# A nanobody against a DUF1330 protein, one mutation at a time

The surface covered by this nanobody centred on a helix and the loop leading into it, flanked by a short piece of strand and part of another helix. It belongs to a DUF1330 domain-containing protein from Enterobacteriaceae and mixes exposed hydrophobic side chains with charged ones. Every structure and binding outcome here was computed, and nothing was measured.

Target sequence: MLHDKSAYLVGNFTITNPLLMKEYLAQAGPLVQTFGGKMVLSTDALKPLEGSAQAVFIIIQFPDMEKASSFYQSEEYAPVKQLRIEATTGGFLALTDDQSAHN

Starting nanobody: QVQLQESGGGLVQAGGSLRLSCAASGTLPRNYSSGWYRQAPGKEREFVATIDSDGKTNYADSVKGRFTISRDNAKNTVYLQMNSLKPEDTAVYYCAVAAPSLFAPDYWGQGTQVTVSS

A model of the two together, with the target as the first chain:
């Protein structure tokens, strides 16, 4: 029996307030680590080949969907989340697992 | 390379006002944001206020309604109007600038002391 599938927090957005975004990252980073997450990809130079996308793209890996959901819904993250919302525009933030991973 | 110089700090009675200025020189990044932070003795530096390139502002809860950040783009100068000052506002105030990049460095001033006596 394999372990549960990893979960991924995937973000695509434009930074409109870089100082506020850096304040967000300073507060969010330790909290992400508390829930077992780690940054596995980040760029501010995403190049869309088809369709449209924002320039910032990030992927944070969590041990499983429960950890990722608990991070996002935690009381500690709620005020930190507002910094990111105010610092960015467009795009999306989403959770997913890897359905190509077999148990 | 950006150089930031704060001014306007000083000693003030509780309930009083101060206006801080931050003059930027050198090559500023495009679409940069500016902000004010503060650090009291023995405490971590804390966010106070930011203003983005479109003029949108954000404030720490502890200063909302009392402090106003503004920018004069022609002078590359950012201001912090501080009203209804309290002894808890006593700190070194730092100006900062950042580009819209996850990976570019921030730029910081050397700080200006604000002391609020009761």
């Amino acid at each position: 029996m394999l372990h549960d599938k990893s979960a991924y927090l995937v973000g695509n957005f434009t930074i409109t307030n870089p100082l506020l975004m850096k304040e967000y990252l300073a507060q969010a980073g330790p909290l992400v680590q508390t829930f077992g997450g780690k940054m596995v990809l980040s760029t501010d130079a995403l190049k869309p080949l088809e369709g449209s996308a924002q320039a910032v793209f990030i992927i944070i890996q969590f041990p499983d969907m429960e950890k990722a959901s608990s991070f996002y819904q935690s009381e500690e993250y709620a005020p930190v989340k507002q910094l990111r919302i105010e610092a960015t525009t467009g795009g999306f933030l989403a959770l997913t697992d890897d359905q190509s991973a077999h148990n | 390379q950006v150089q930031l110089q704060e001014s306007g700090g000083g000693l003030v009675q509780a309930g009083g006002s101060l206006r801080l200025s931050c003059a930027a020189s050198g090559t500023l990044p495009r679409n940069y944001s500016s902000g004010w932070y503060r650090q009291a003795p023995g405490k971590e530096r804390e966010f106070v206020a930011t203003i983005d390139s479109d003029g949108k502002t954000n404030y720490a809860d502890s200063v909302k309604g009392r402090f106003t950040i503004s920018r004069d783009n022609a002078k590359n100068t950012v201001y912090l109007q501080m009203n209804s000052l309290k002894p808890e506002d006593t700190a070194v105030y730092y100006c900062a600038v950042a580009a819209p990049s996850l990976f570019a460095p921030d730029y910081w001033g050397q700080g200006t002391q604000v002391t609020v006596s009761s």

Numbering runs sequentially along each chain and follows no antibody scheme. In the starting model, CDR1 and CDR2 met the target around N17 to L20, while CDR3 reached across target K22 to S42, T43 and D44. Each design was made from the incumbent, the best design up to that point, and compared with it. All mutations are in the nanobody.

## Design 1: G35S

G35, at the end of CDR1, only grazed target L19. The prediction flagged G35S as probably looser than the incumbent, here the starting nanobody. The variant could not be placed on the target with confidence. There may be little room for a side chain here, and a hydroxyl would be a poor neighbour for leucine.

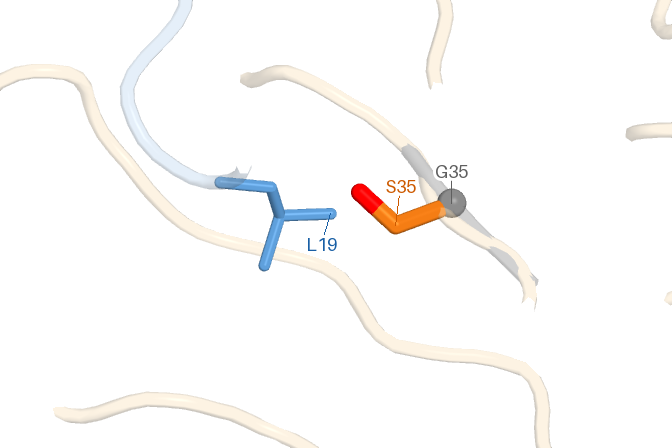
G35S laid onto the earlier pose near target L19, with the old side chain gray, the new one orange and target residues blue. Throughout, dashed lines are the polar contacts of just the one model drawn; the text counts only contacts that most of the models share.

## Design 2: D106E

D106 in CDR3 lay against target K22 and formed a salt bridge with it. When it became glutamate, predicted binding fell sharply, and no reliable complex emerged. The charge was unchanged, so the extra methylene presumably misplaced the carboxylate or disturbed the loop.

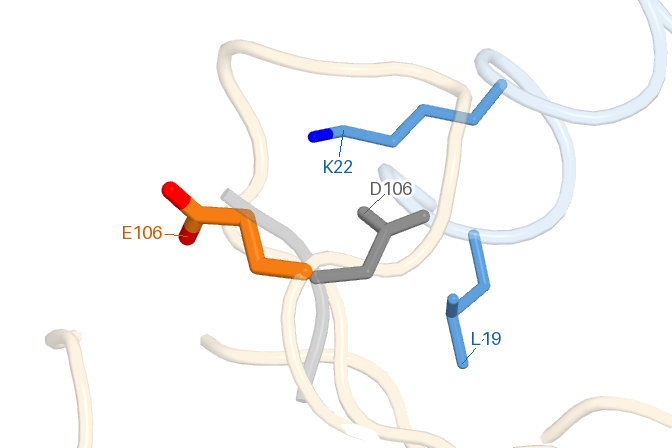
D106E laid onto the earlier pose, with target L19 and K22.

## Design 3: N31F

N31 in CDR1 had no consistent contact with the target. Replacing it with phenylalanine helped computed binding, and the variant became the incumbent. The ring just brushed target P18, while nanobody P100 lost its contact with that proline. Aromatic rings pair well with proline, but so light a touch hardly explains the gain.

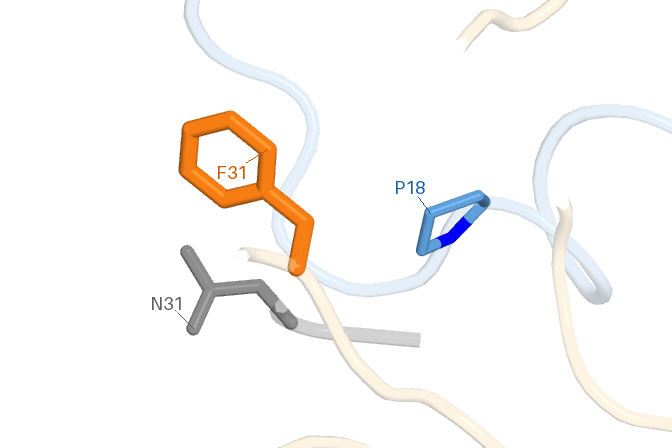
N31F beside target P18.

## Design 4: D106E

With F31 in place, D106E was tried again on the aspartate paired with target K22. The variant was predicted to be far looser than the incumbent, and again its placement was uncertain. The repeat suggests that the preference for the shorter acid did not depend on position 31.

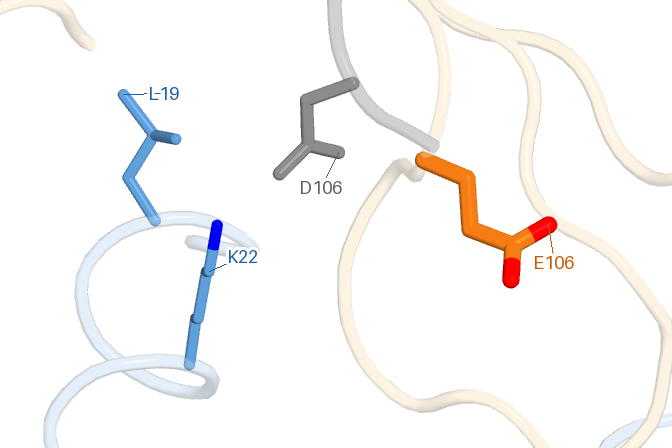
D106E with target L19 and K22.

## Design 5: V97I

V97, at the base of CDR3, made only marginal contact with target L19. With isoleucine there, modelled binding went down. The new side chain was just as peripheral to L19, so the contacts do not account for the loss.

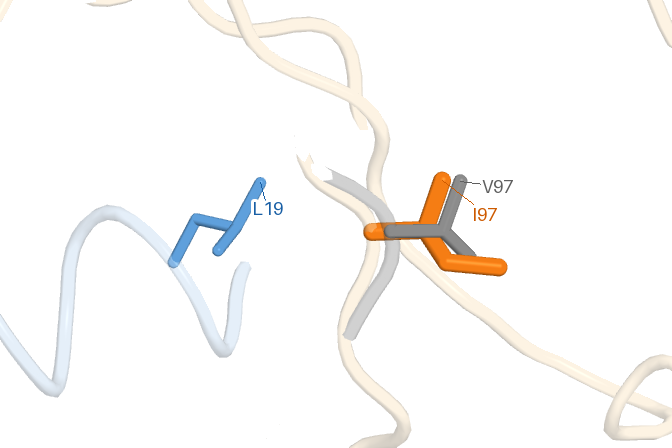
V97I near target L19.

## Design 6: S33T

In the incumbent, S33 of CDR1 hydrogen-bonded to target N17. S33T improved predicted binding and was carried forward alongside F31. The threonine rested against target P18 and L19, and the hydrogen bond was no longer seen. Its added methyl group probably suited the nonpolar start of the helix well enough to outweigh that loss.

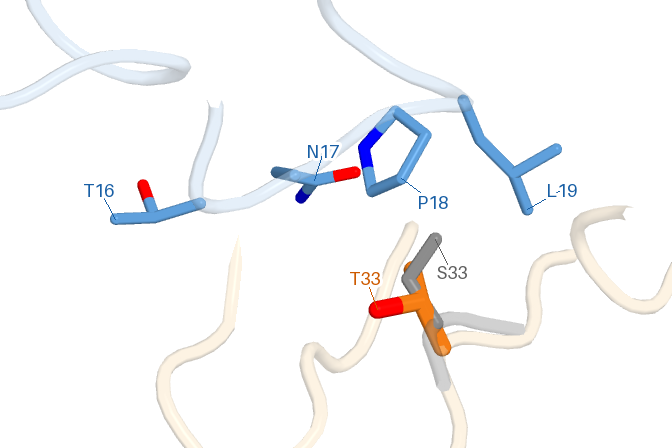
S33T with target T16, N17, P18 and L19.

## Design 7: R30K

R30 in CDR1 made no lasting contact with the target. R30K was computed to be about as tight as the incumbent, so arginine stayed. Lysine did not engage the target either, and little change would be expected from exchanging positive side chains away from the interface.

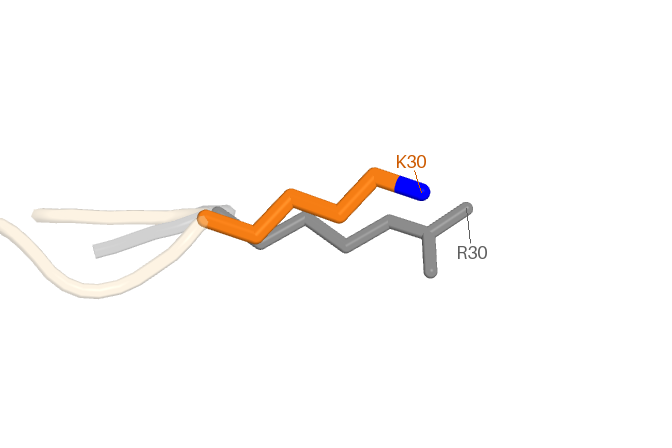
R30K, with no target residue close enough to be drawn.

## Design 8: D106H

By now D106 touched target L19 as well as holding its salt bridge to target K22. When histidine replaced it, predicted binding dropped steeply, leaving no trustworthy model of the complex. Histidine is bulkier and offers lysine no negative charge. Taken with the glutamate results, this suggests that the position needs both the charge and the short reach of aspartate.

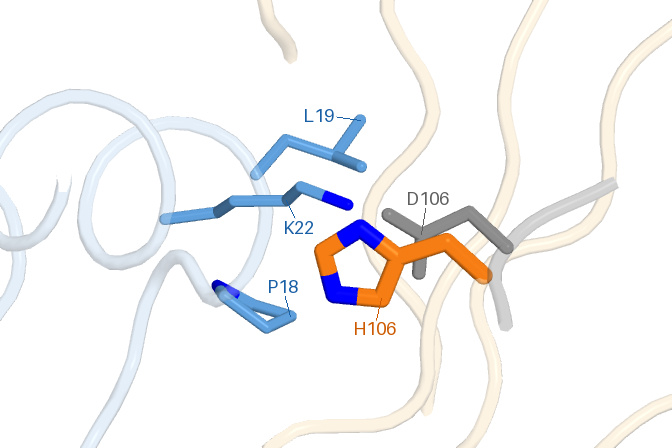
D106H with target P18, L19 and K22.

## Design 9: F31N

F31 showed no persistent target contact in the current incumbent, and F31N restored the original residue. The reversal hurt computed binding. Asparagine made no contact either, and nanobody D106 lost its touch on target L19. Phenylalanine had thus been favoured in both directions, perhaps through an indirect effect on the loops, though its own contacts offer no explanation.

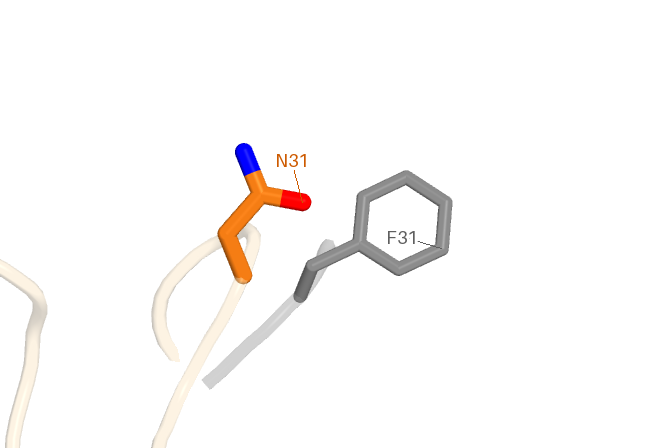
F31N, with no target residue near enough to appear.

## Design 10: N58D

N58 in CDR2 sat against target L20. N58D came out as probably much looser than the incumbent. The new carboxylate lay near that of target E86, making repulsion the likely cause. The interface also shifted: nanobody Y37 and A96 picked up target L19 and nanobody T50 leaned onto target N17, while nanobody T33, F47 and D52 lost contact with target L19, E23 and N17, respectively.

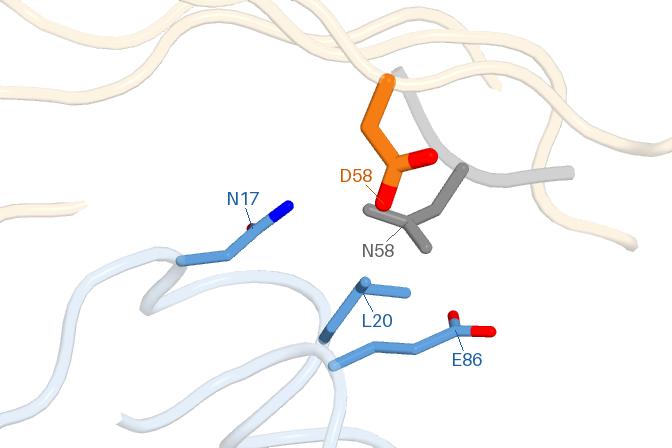
N58D with target N17, L20 and E86.

## Design 11: N58Y

The same asparagine, resting on target L20, was next changed to tyrosine. Predicted binding went up, and Y58 joined F31 and T33 in the incumbent. The tyrosine kept L20 and extended to target L83 and E86 on the other helix. A large neutral ring can plausibly cover both leucines and lie beside the glutamate without the repulsion that aspartate brought.

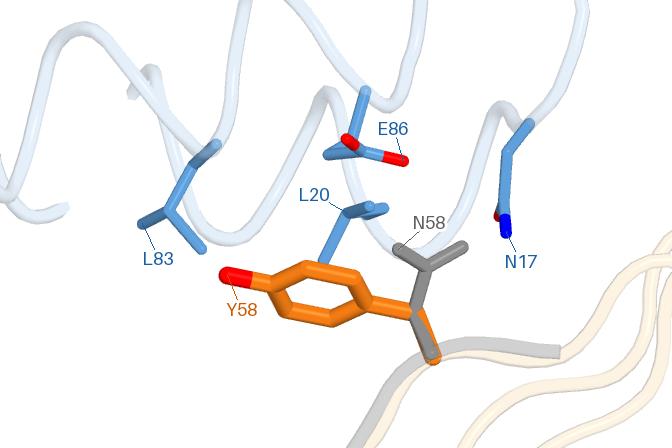
N58Y with target N17, L20, L83 and E86.

## Design 12: L102F

L102 in CDR3 nestled among target I15, M21, K22 and L25, with backbone hydrogen bonds to target K22 and D44. Phenylalanine here strengthened modelled binding, and the variant took over as incumbent. It preserved all these interactions and added packing against target P18 and D44. The larger ring probably filled this mostly hydrophobic pocket more completely without displacing the backbone.

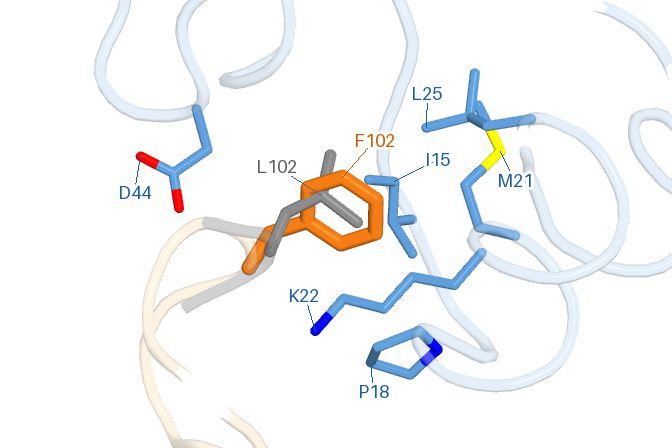
L102F among target I15, P18, M21, K22, L25 and D44.

## Design 13: F102R

F102R put arginine where the ring had met target I15, P18, M21, K22, L25 and D44. It was predicted to be far weaker than the incumbent, with no dependable binding arrangement. Although the acidic D44 was nearby, arginine would probably have had to bury its charge among nonpolar side chains, close to the positive K22.

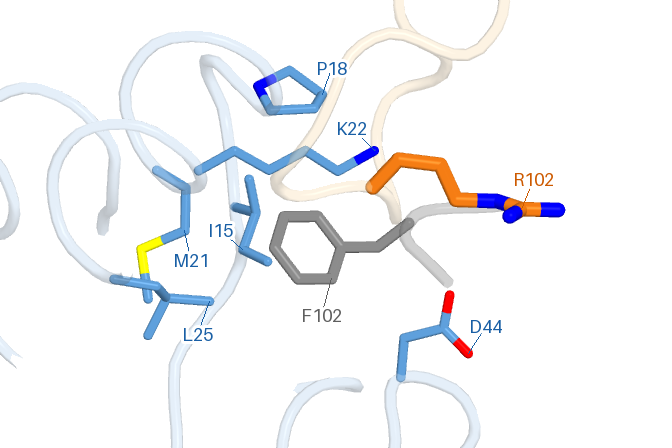
F102R laid onto the earlier pose, with target I15, P18, M21, K22, L25 and D44.

## Design 14: A104H

A104 in CDR3 was only lightly in touch with target K22. With histidine in its place, computed binding fell a long way, and the nanobody's position became uncertain. So faint a contact says little about why. An imidazole may have crowded the lysine, which nanobody F102 and D106 both engaged, or altered the loop between them.

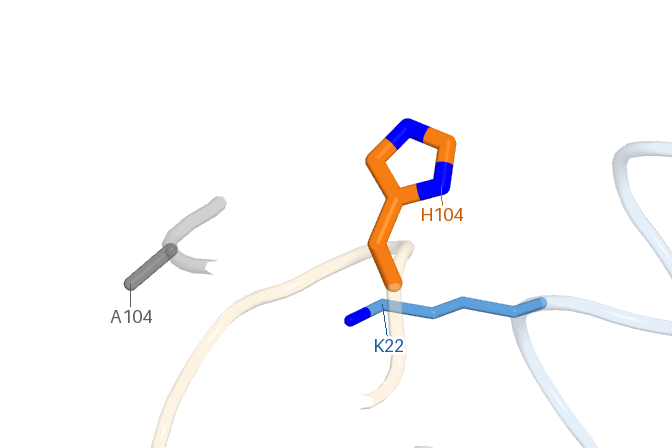
A104H laid onto the earlier pose beside target K22.

## Design 15: T33R

T33 in CDR1 lay against target P18 and L19. Changing it to arginine badly hurt predicted binding, and no convincing complex was found. Serine had been accommodated and threonine preferred, so this spot probably takes only a compact residue, with neither the space nor the polar surroundings for a long, charged one.

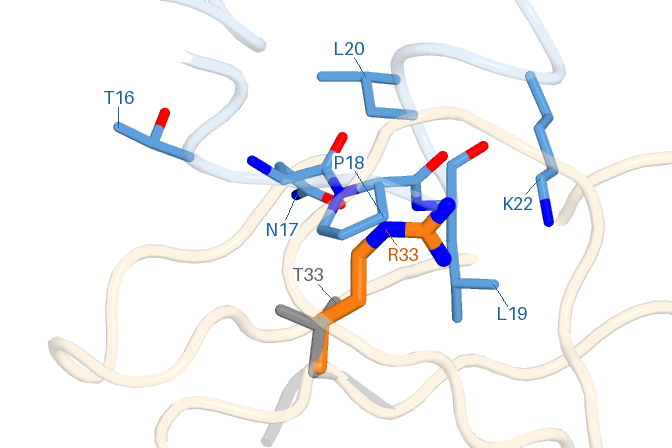
T33R laid onto the earlier pose, with target T16, N17, P18, L19, L20 and K22.

## Design 16: A98G

A98 in CDR3 also contacted target P18 and L19. A98G was flagged in the prediction as much looser than the incumbent, and it lacked a well-defined pose. Glycine removes the methyl group facing those residues and makes the backbone more flexible, and either effect could have contributed.

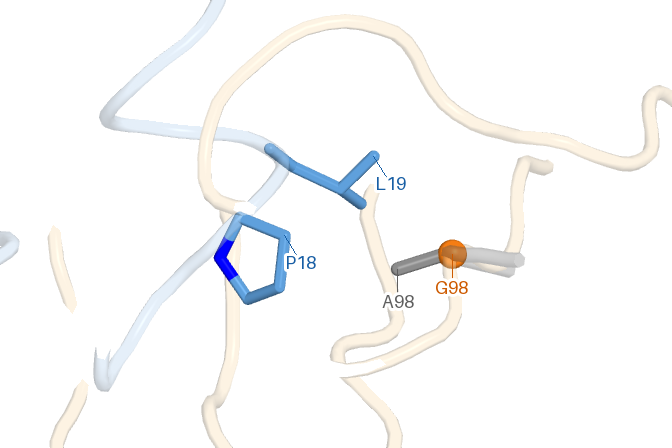
A98G laid onto the earlier pose, with target P18 and L19.

## Design 17: F102Y

F102Y added a hydroxyl to the ring seated among target I15, P18, M21, K22, L25 and D44. Predicted binding went down sharply, and the complex could not be modelled reliably. The hydroxyl may have clashed in the pocket or been buried without a partner. That leucine and phenylalanine were accepted, while arginine and tyrosine were not, points to a need for a wholly nonpolar side chain.

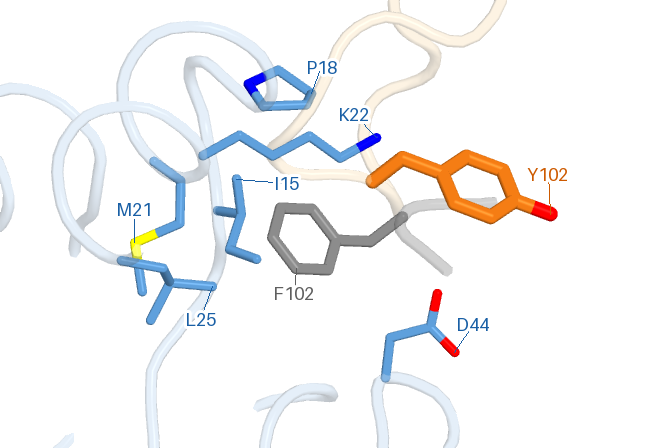
F102Y laid onto the earlier pose, with target I15, P18, M21, K22, L25 and D44.

## Design 18: F103R

F103 in CDR3 covered target S42, T43 and D44. Arginine there greatly weakened computed binding. It touched D44 and made a backbone hydrogen bond to it, but formed no salt bridge and gave up S42 and T43. Next door, nanobody F102 lost target P18 and its hydrogen bond to K22, gaining target V56 instead. Nanobody D52 also left target N17, while nanobody Y37 and A96 met target L19. The flat ring had probably both covered the strand and helped keep F102 seated.

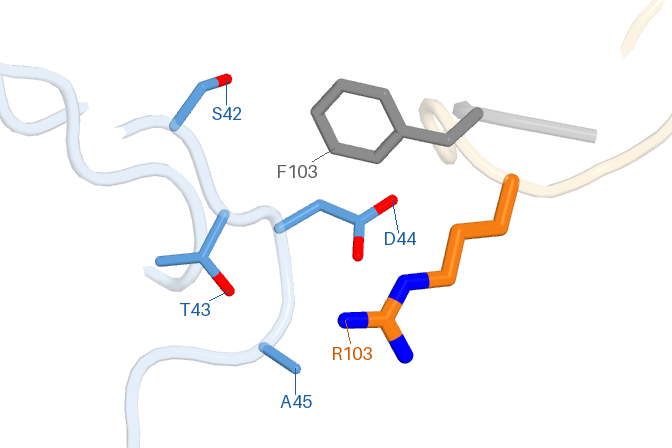
F103R with target S42, T43, D44 and A45.

## Design 19: A98I

A98I placed a branched side chain where alanine had met target P18 and L19. The variant was predicted to be far looser than the incumbent and could not be confidently positioned. Isoleucine was probably too large for the gap. Since glycine had also fared poorly, the space appears to suit a single methyl group.

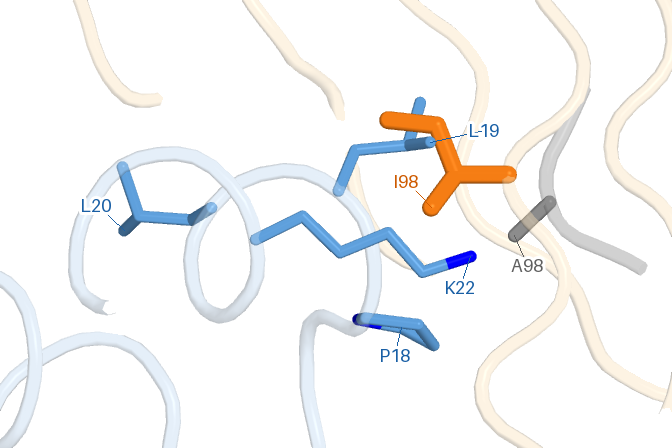
A98I laid onto the earlier pose, with target P18, L19, L20 and K22.

## The resulting nanobody

The best design overall was design 12, carrying N31F + S33T + N58Y + L102F. It was predicted to bind far better than the starting nanobody, and its interface was modelled with confidence.

Final sequence: QVQLQESGGGLVQAGGSLRLSCAASGTLPRFYTSGWYRQAPGKEREFVATIDSDGKTYYADSVKGRFTISRDNAKNTVYLQMNSLKPEDTAVYYCAVAAPSFFAPDYWGQGTQVTVSS

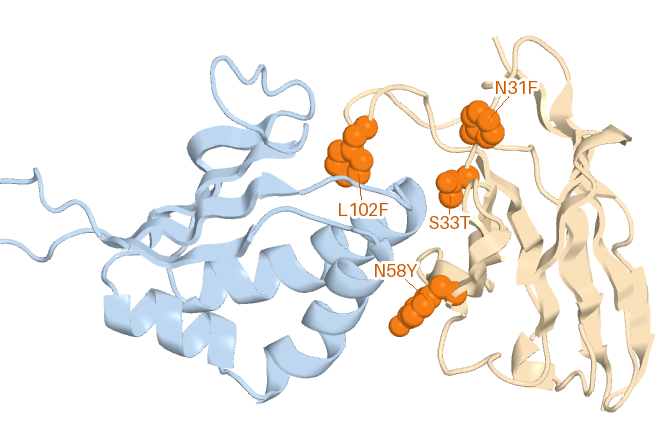
The whole final complex, with the target pale blue, the nanobody pale orange and side chains that differ from the start as orange spheres.

## What this target wants from a binder

The predictions favoured small side chains over target P18 and L19: threonine at nanobody position 33, alanine at 98 and glycine at 35. Larger rings did well on either side. Phenylalanine at 102 suited the pocket of target I15, M21 and L25, phenylalanine at 103 covered target S42 to D44, and tyrosine at 58 spanned target L20, L83 and E86. Phenylalanine was also preferred at 31, for reasons the contacts left unclear.

For target K22, the models favoured aspartate at nanobody position 106, with alanine kept at 104. Other contacts were present in both the starting and final models but never tested by mutation: nanobody K56 paired with target E86, nanobody T50 and D52 met target N17, and nanobody F47 lay on target L20 and E23.

The predictions argued against an acid at 58 near target E86, arginine at 33, 102 or 103, and histidine at 104 or 106. Even conservative changes were penalised, including glutamate at 106, tyrosine at 102, isoleucine at 97 and serine at 35, and position 98 accepted neither the smaller nor the larger residue tried. The models favoured added nonpolar surface only where the target appeared to have room for it.